# Reading a minibinder's interface with a sliding clamp

The surface covered here is a largely hydrophobic stretch of helix, edged by arginines, and the strands beside it. It belongs to the DNA polymerase sliding clamp from Thermoprotei, possibly one domain of it, and the binder is a helical protein of 83 residues.

Target sequence: MTVKCEAYLVEEALQSIKNALLKYLQASCKRVLAMVRLTGQRRVRIDFYGLYNYYEGTESFPRFIDAYSYAVQCTSLDTVSQVLGGVVSEGGESGYQLVLSIERFEDVCREVSIQSEEQS

Starting binder: MITSEEFLKQLRLFLGEENPLVKEAEEVFKKLSSGEIEKEIEKMRKEFEKKPFGGIEQYYKILIKLIKKYLSILKAKVEKKNQ

Predicted complex (target, then binder):
Amino acid sequence: MTVKCEAYLVEEALQSIKNALLKYLQASCKRVLAMVRLTGQRRVRIDFYGLYNYYEGTESFPRFIDAYSYAVQCTSLDTVSQVLGGVVSEGGESGYQLVLSIERFEDVCREVSIQSEEQS
Amino acid sequence: MITSEEFLKQLRLFLGEENPLVKEAEEVFKKLSSGEIEKEIEKMRKEFEKKPFGGIEQYYKILIKLIKKYLSILKAKVEKKNQ
């Protein structure tokens, strides 16, 4: 099956999945950091199931996985990973997870906290 | 390695200050030496490293189970000292 790649749809797909991640982080950063520090983990692993609850569907991409699959097919796994700020790999209950170093996760959480404060 | 004080700080952030497990940990940690506590915390951390790979939600459930397990071990040490 051949997917028709359109620039505006690629941008929509990438923005949609990035927004889901940002909403997840806004809600979860402090608790996730605490958990990672309690366990001494050097990496943070986010199952895509965690992102699904924060995904706002679009007409073109009703589900997170629809947008994700389109973006990967029309660009690359490396491009999508870079947009999400980590590495997408196999794993977890959904079959996919985003992996970040704790250092990068801390930086992203700091940035998200600043953005949250500006909006409120 | 994490200190007992830092562990409590992160536990409060993880579960909330009013969580019954946090309250229990605070009481138990008062009755034991830092060395005893930190030794058990490091065992918990090593056991967590051995758990199956999963996402944050699965790690959350596993971590709560391990915290309960190791608090029970520490409580038993407190009981032994009271005898």
């Amino acid at each position: 099956m051949t997917v028709k790649c359109e620039a505006y749809l690629v941008e929509e797909a990438l923005q949609s999945i990035k927004n889901a991640l940002l909403k997840y982080l806004q809600a979860s950063c402090k608790r996730v950091l605490a958990m990672v520090r309690l366990t001494g983990q050097r990496r943070v692993r986010i199952d895509f199931y965690g992102l699904y609850n924060y995904y706002e569907g679009t007409e073109s991409f009703p589900r997170f996985i629809d947008a994700y699959s389109y973006a990967v097919q029309c660009t690359s796994l490396d491009t999508v990973s870079q947009v999400l700020g980590g590495v997408v790999s196999e794993g977890g209950e959904s079959g996919y997870q985003l992996v970040l170093s704790i250092e990068r996760f801390e930086d992203v959480c700091r940035e998200v906290s600043i953005q949250s404060e500006e909006q409120s | 390695m994490i200190t007992s004080e830092e562990f409590l700080k992160q536990l409060r952030l993880f579960l909330g200050e009013e969580n019954p497990l946090v309250k229990e940990a605070e009481e138990v940690f008062k009755k034991l030496s830092s060395g005893e506590i930190e030794k058990e915390i490091e065992k918990m951390r090593k056991e967590f490293e051995k758990k199956p790979f999963g996402g944050i939600e699965q790690y959350y459930k596993i971590l709560i189970k391990l915290i309960k397990k190791y608090l029970s071990i520490l409580k038993a040490k407190v009981e032994k000292k009271n005898q």

All structures and binding outcomes here are computed predictions, not experimental measurements. Each mutant is made from, and compared with, the current lead, initially the starting binder. Replacements are always in the binder.

## The target's helix and neighboring strands

Problem: A mutant combines F to Y at position 48 with F to M at position 53. F48, in helix 3, rests on target T39 and Q41, and loop residue F53 on target R45 and Q97. How does it rank?

Solution: About level, so the lead stays. Y48 keeps the same partners, while M53 holds only target R45, and binder Q58 loses its hydrogen bond to target E93. Neither phenylalanine seems essential.

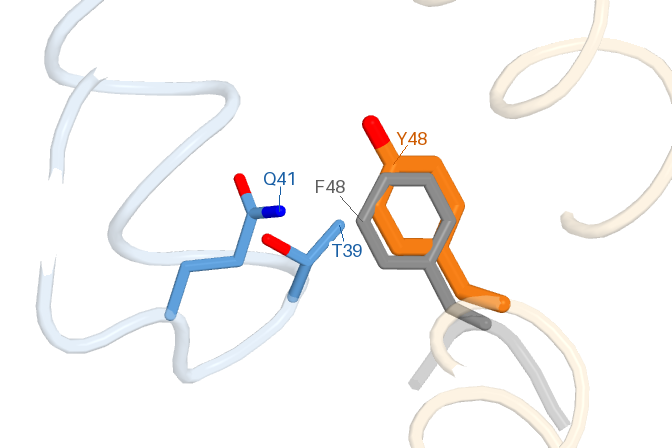
F to Y at position 48 beside target T39 and Q41, with the old side chain gray, the new one orange and target residues blue. Only one of the repeated predictions is pictured each time, with dashes for its possible hydrogen bonds; the text follows the consensus of the predictions, so the two can differ.

Problem: F14 in helix 1 lies against target M35 and L38, and Y59 in helix 4 against M35. What follows from F to R at position 14 with Y to W at position 59?

Solution: The mutant ranks lower. R14 only grazes target R31, W59 meets target V32 and M35, and the binder shifts, breaking the hydrogen bonds from its own R45 to the target backbone. A charge probably suits the hydrophobic patch poorly, though W59 may share the blame.

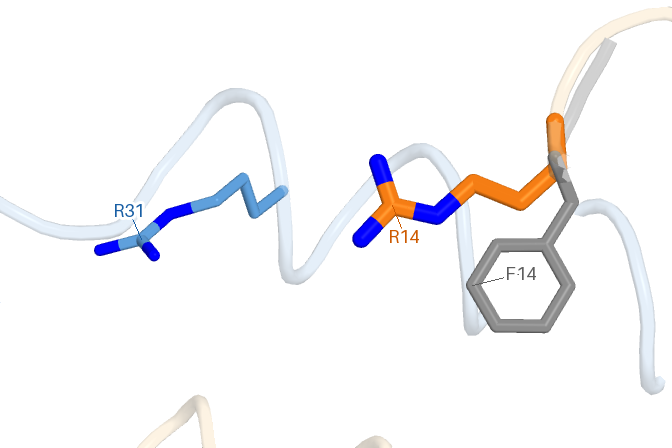
F to R at position 14 near target R31, with the old binder superimposed on the new pose.

Problem: What about F to L at position 14 with F to E at position 53, changing the rings on target M35 and L38 and on target R45 and Q97, respectively?

Solution: Predicted affinity increases, and this becomes the current lead. L14 nestles among target R31, A34, M35 and L38, and E53 forms a salt bridge with target R45. The charge pairing is a plausible cause, but this mutant cannot separate the replacements.

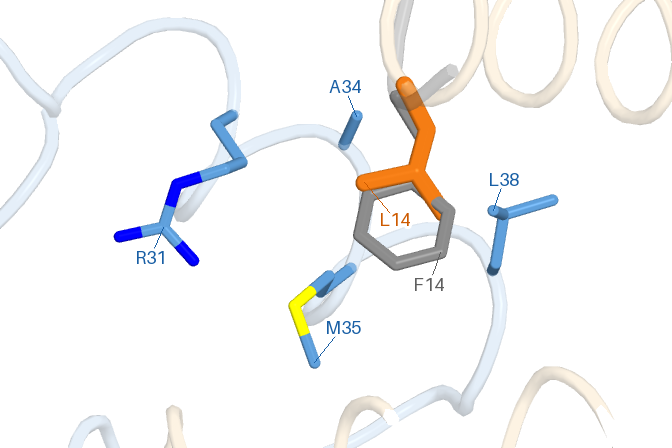
F to L at position 14 among target R31, A34, M35 and L38.

Problem: L11 in helix 1 touches target L38. I56 in helix 4 touches target V32 and M35 and makes a backbone-to-backbone hydrogen bond with target R45. How does L to W at position 11 with I to L at position 56 fare?

Solution: It ranks worse. L56 adds packing against target V44, R45 and I46, but W11 scarcely reaches L38. Tryptophan may fit badly here, and extra contacts evidently guarantee nothing.

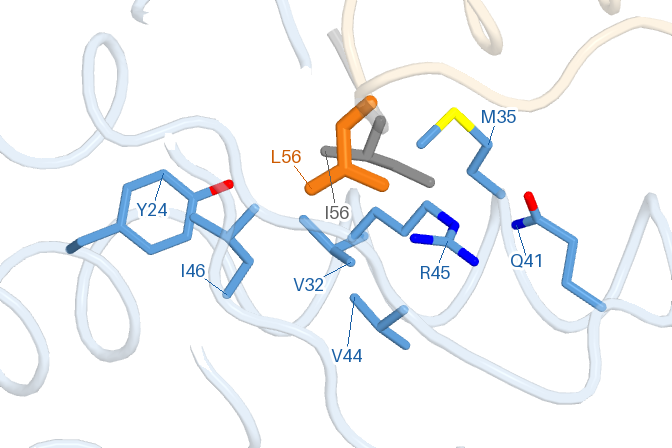
I to L at position 56 near target V32, M35, V44, R45 and I46.

Problem: In the current lead, L13 in helix 1 brushes target A34, and Y59 brushes target M35 and Q41. What is the effect of L to E at position 13 with Y to D at position 59?

Solution: The pair is computed to be favorable and is carried forward. E13 lies loosely by target K30 and A34, D59 by M35 and Q41, and binder I56 gains target Y24, V44 and I46. Acids may suit this positively charged neighborhood, although neither makes a firm contact.

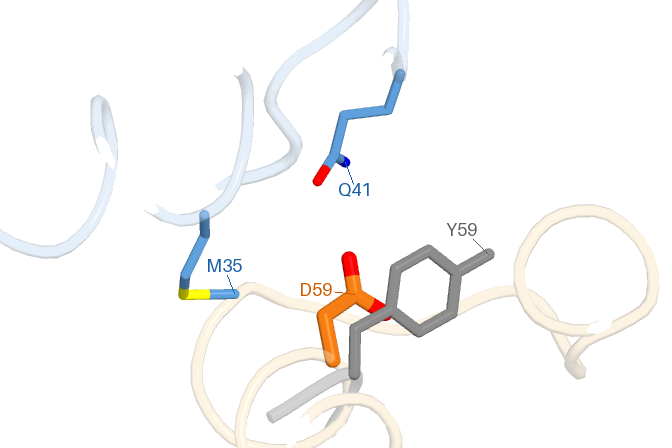
Y to D at position 59 beside target M35 and Q41.

## Around target L38

Problem: L14 contacts target R31, A34, M35 and L38. Binder R45, in helix 3, touches target T39 and hydrogen-bonds to the backbone of target R37 and L38. How does L to W at position 14 with R to K at position 45 compare?

Solution: Predicted affinity decreases sharply. W14 keeps only R31 and L38, and K45 still touches T39 but loses the hydrogen bonds. Lysine probably cannot mimic arginine's forked set of donors, and tryptophan may be too bulky.

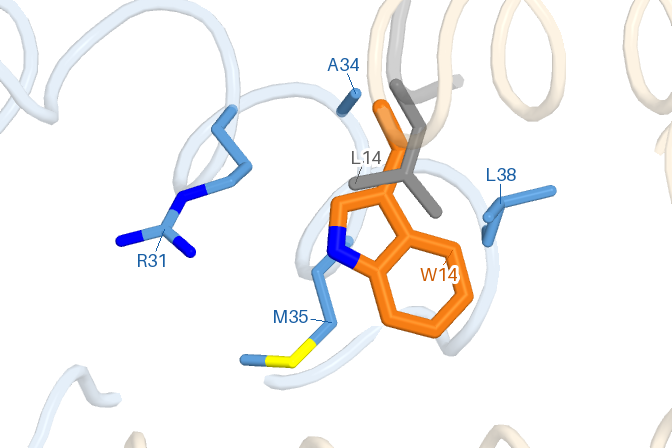
L to W at position 14 among target R31, A34, M35 and L38.

Problem: With L14 on those same target residues, what does L to F at position 14 do alone?

Solution: It ranks higher and takes over as the lead. F14 packs against target R31, M35 and L38, with a backbone hydrogen bond to R31. The ring seems to fill this site better, which suggests that E53 drove the earlier gain that came with L14.

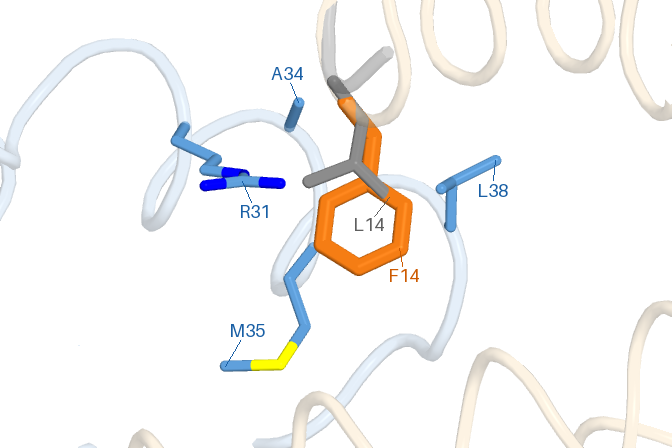
L to F at position 14 among target R31, A34, M35 and L38.

Problem: L11 leans on target L38. What does L to V at position 11 do?

Solution: The ranking is essentially unchanged, and L11 stays. V11 still reaches L38, so a smaller branched side chain apparently suffices.

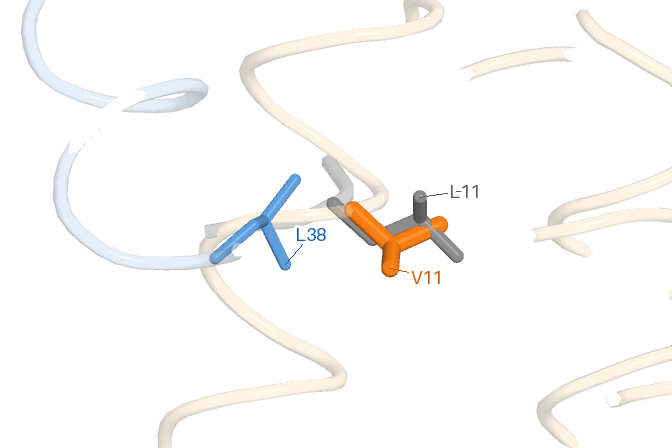
L to V at position 11 beside target L38.

Problem: Q10 in helix 1 rests on target R37 and L38, and L11 on L38. Where does Q to V at position 10 with L to M at position 11 rank?

Solution: Roughly even with the current lead, which is kept. V10 adds target A34 and binder E6 pairs with target R37, while M11 slips almost off L38. Small gains and losses may cancel.

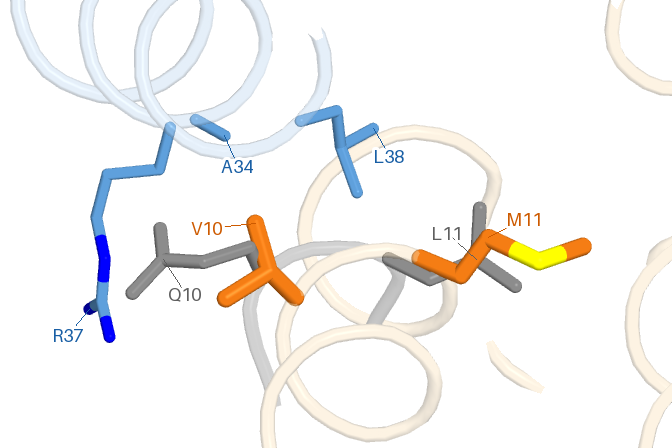
Q to V at position 10 and L to M at position 11 near target A34, R37 and L38.

## Loops and flanking helices

Problem: Loop residue G54 is only just in touch with target R45 and Q97. What comes of G to K at position 54?

Solution: It is computed to be unfavorable. K54 merely skims target D47, G92 and Q97. The loop may need glycine's flexibility, or a positive charge may be unwelcome near target R45.

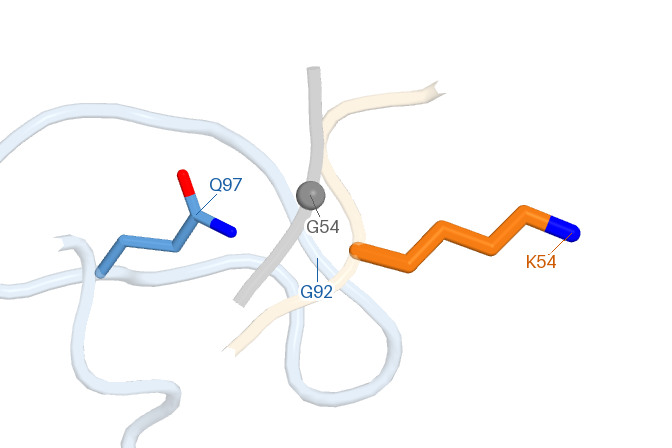
G to K at position 54 near target G92 and Q97.

Problem: F14 sits on target R31, M35 and L38, while D59 now touches target M35 and hydrogen-bonds to target Q41. How does F to L at position 14 with D to Y at position 59 fare?

Solution: It ranks far lower. L14 regains target A34 but lacks the bond to R31, Y59 touches Q41 without bonding, and binder I56 loses its backbone bond to target R45. The drop exceeds the earlier gap between L14 and F14, suggesting that D59 matters too.

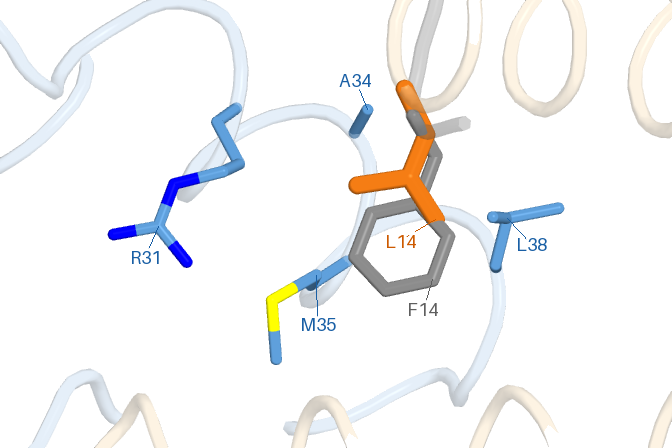
F to L at position 14 among target R31, A34, M35 and L38.

Problem: I2, near the binder's N terminus, faintly contacts target R37. What is expected of I to A at position 2?

Solution: The mutant ranks worse. A2 has no lasting contact with the target, but so small a change at the interface hardly explains the result.

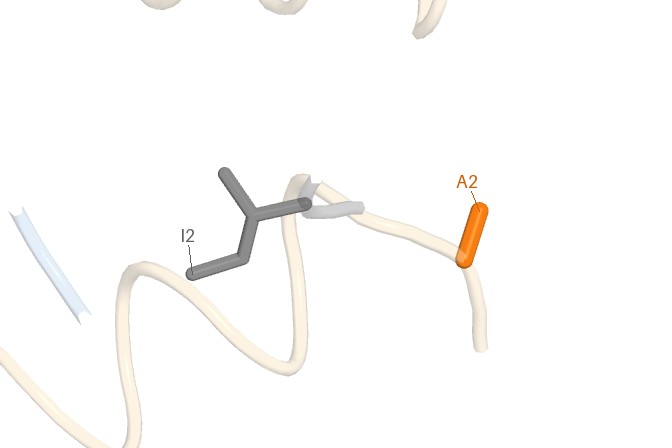
I to A at position 2, with the old binder superimposed on the new pose and no target residue close enough to draw.

Problem: L11 touches target L38, and I56 now packs against target Y24, V32 and V44 while bonding to the backbone of target R45. What about L to Q at position 11 with I to G at position 56?

Solution: Predicted affinity decreases steeply. Q11 hardly meets L38, and G56 gives up both the packing and the backbone bond. Stripping hydrophobic cover from both sites is the likely cost.

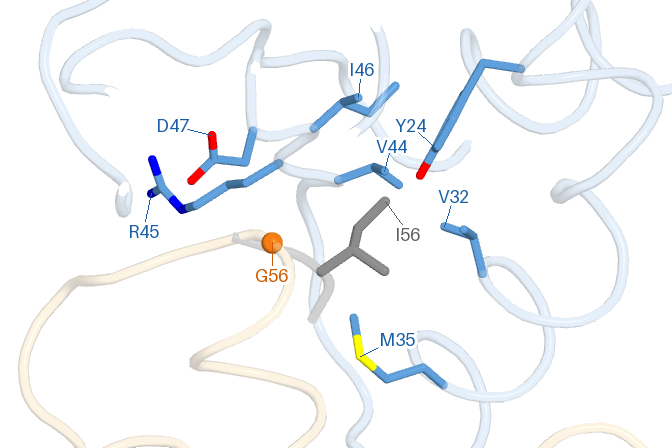
I to G at position 56 near target Y24, V32, V44 and R45.

## Beside target R45 and Q41

Problem: E53 lies along target R45 and forms a salt bridge with it. How does E to D at position 53 rank?

Solution: Lower than the current lead. D53 keeps the charge but loses the bridge, probably because it is one carbon too short.

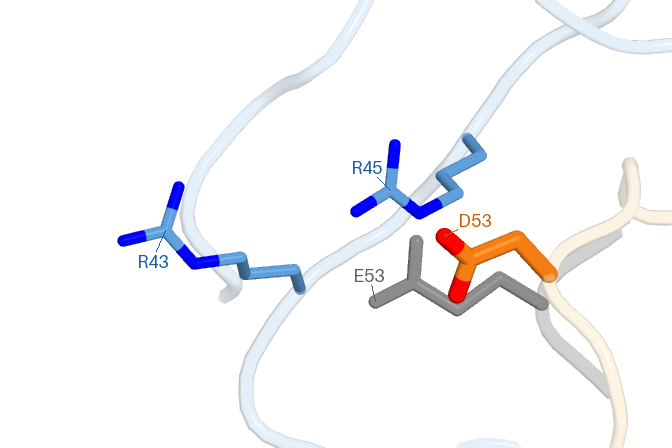
E to D at position 53 near target R43 and R45.

Problem: D59 touches target M35 and hydrogen-bonds to target Q41. What does D to E at position 59 do?

Solution: The replacement is computed to be unfavorable. E59 keeps both contacts, so they do not explain the result. The longer chain may disturb its neighbors, since binder F48 leaves target Q41 and I56 trades target Y24 for M35 and I46.

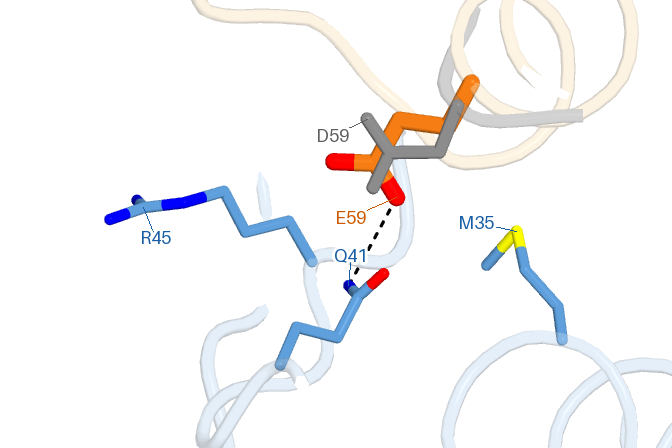
D to E at position 59 near target M35, Q41 and R45.

Problem: L11 contacts target L38, and E53 pairs with target R45. What follows from L to A at position 11 with E to R at position 53?

Solution: The mutant ranks much worse. A11 falls mostly short of L38, and R53 puts a positive charge against target R45. Repulsion and lost packing probably both contribute.

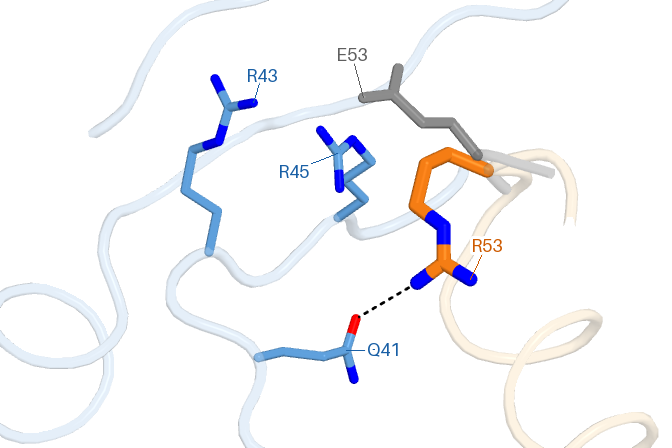
E to R at position 53 near target Q41, R43 and R45.

## What this surface asks of a binder

The best design is the lead obtained by restoring F14. It ranks far higher than the start and has a confidently predicted interface. It carries L to E at position 13, F to E at position 53 and Y to D at position 59.

Final binder: MITSEEFLKQLREFLGEENPLVKEAEEVFKKLSSGEIEKEIEKMRKEFEKKPEGGIEQDYKILIKLIKKYLSILKAKVEKKNQ

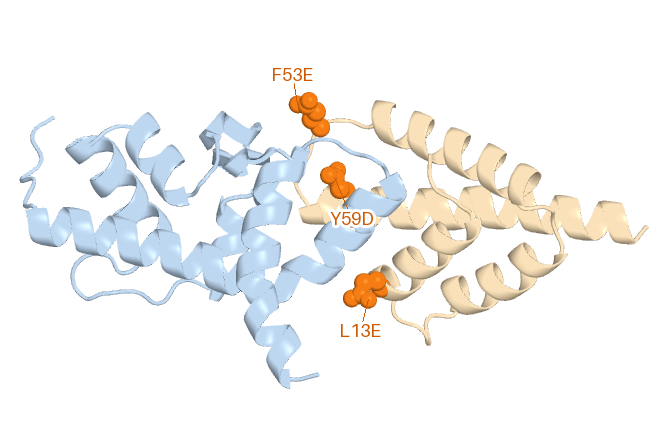
The final complex, with the target pale blue, the binder pale orange and side chains that differ from the start as orange spheres.

The predictions favor hydrophobic cover for target M35 and L38, supplied by binder F7, L11, F14, Y60 and L63. Position 14 does best with phenylalanine, and position 11 accepts a medium hydrophobic side chain. Isoleucine at position 56 covers target Y24, V32 and V44 while its backbone bonds to target R45.

Around that core, they favor arginine at binder position 45 for the backbone of target R37 and L38, glutamate at 53 to reach target R45, and aspartate at 59 for target Q41. The value of E13 was never isolated.

They disfavor swapping the lengths of the acids at 53 and 59, placing positive charge on the loop facing target R45, and trimming I2. Mutants with tryptophan at 11, 14 or 59, lysine at 45 or glycine at 56 also rank lower, though each carries a second replacement.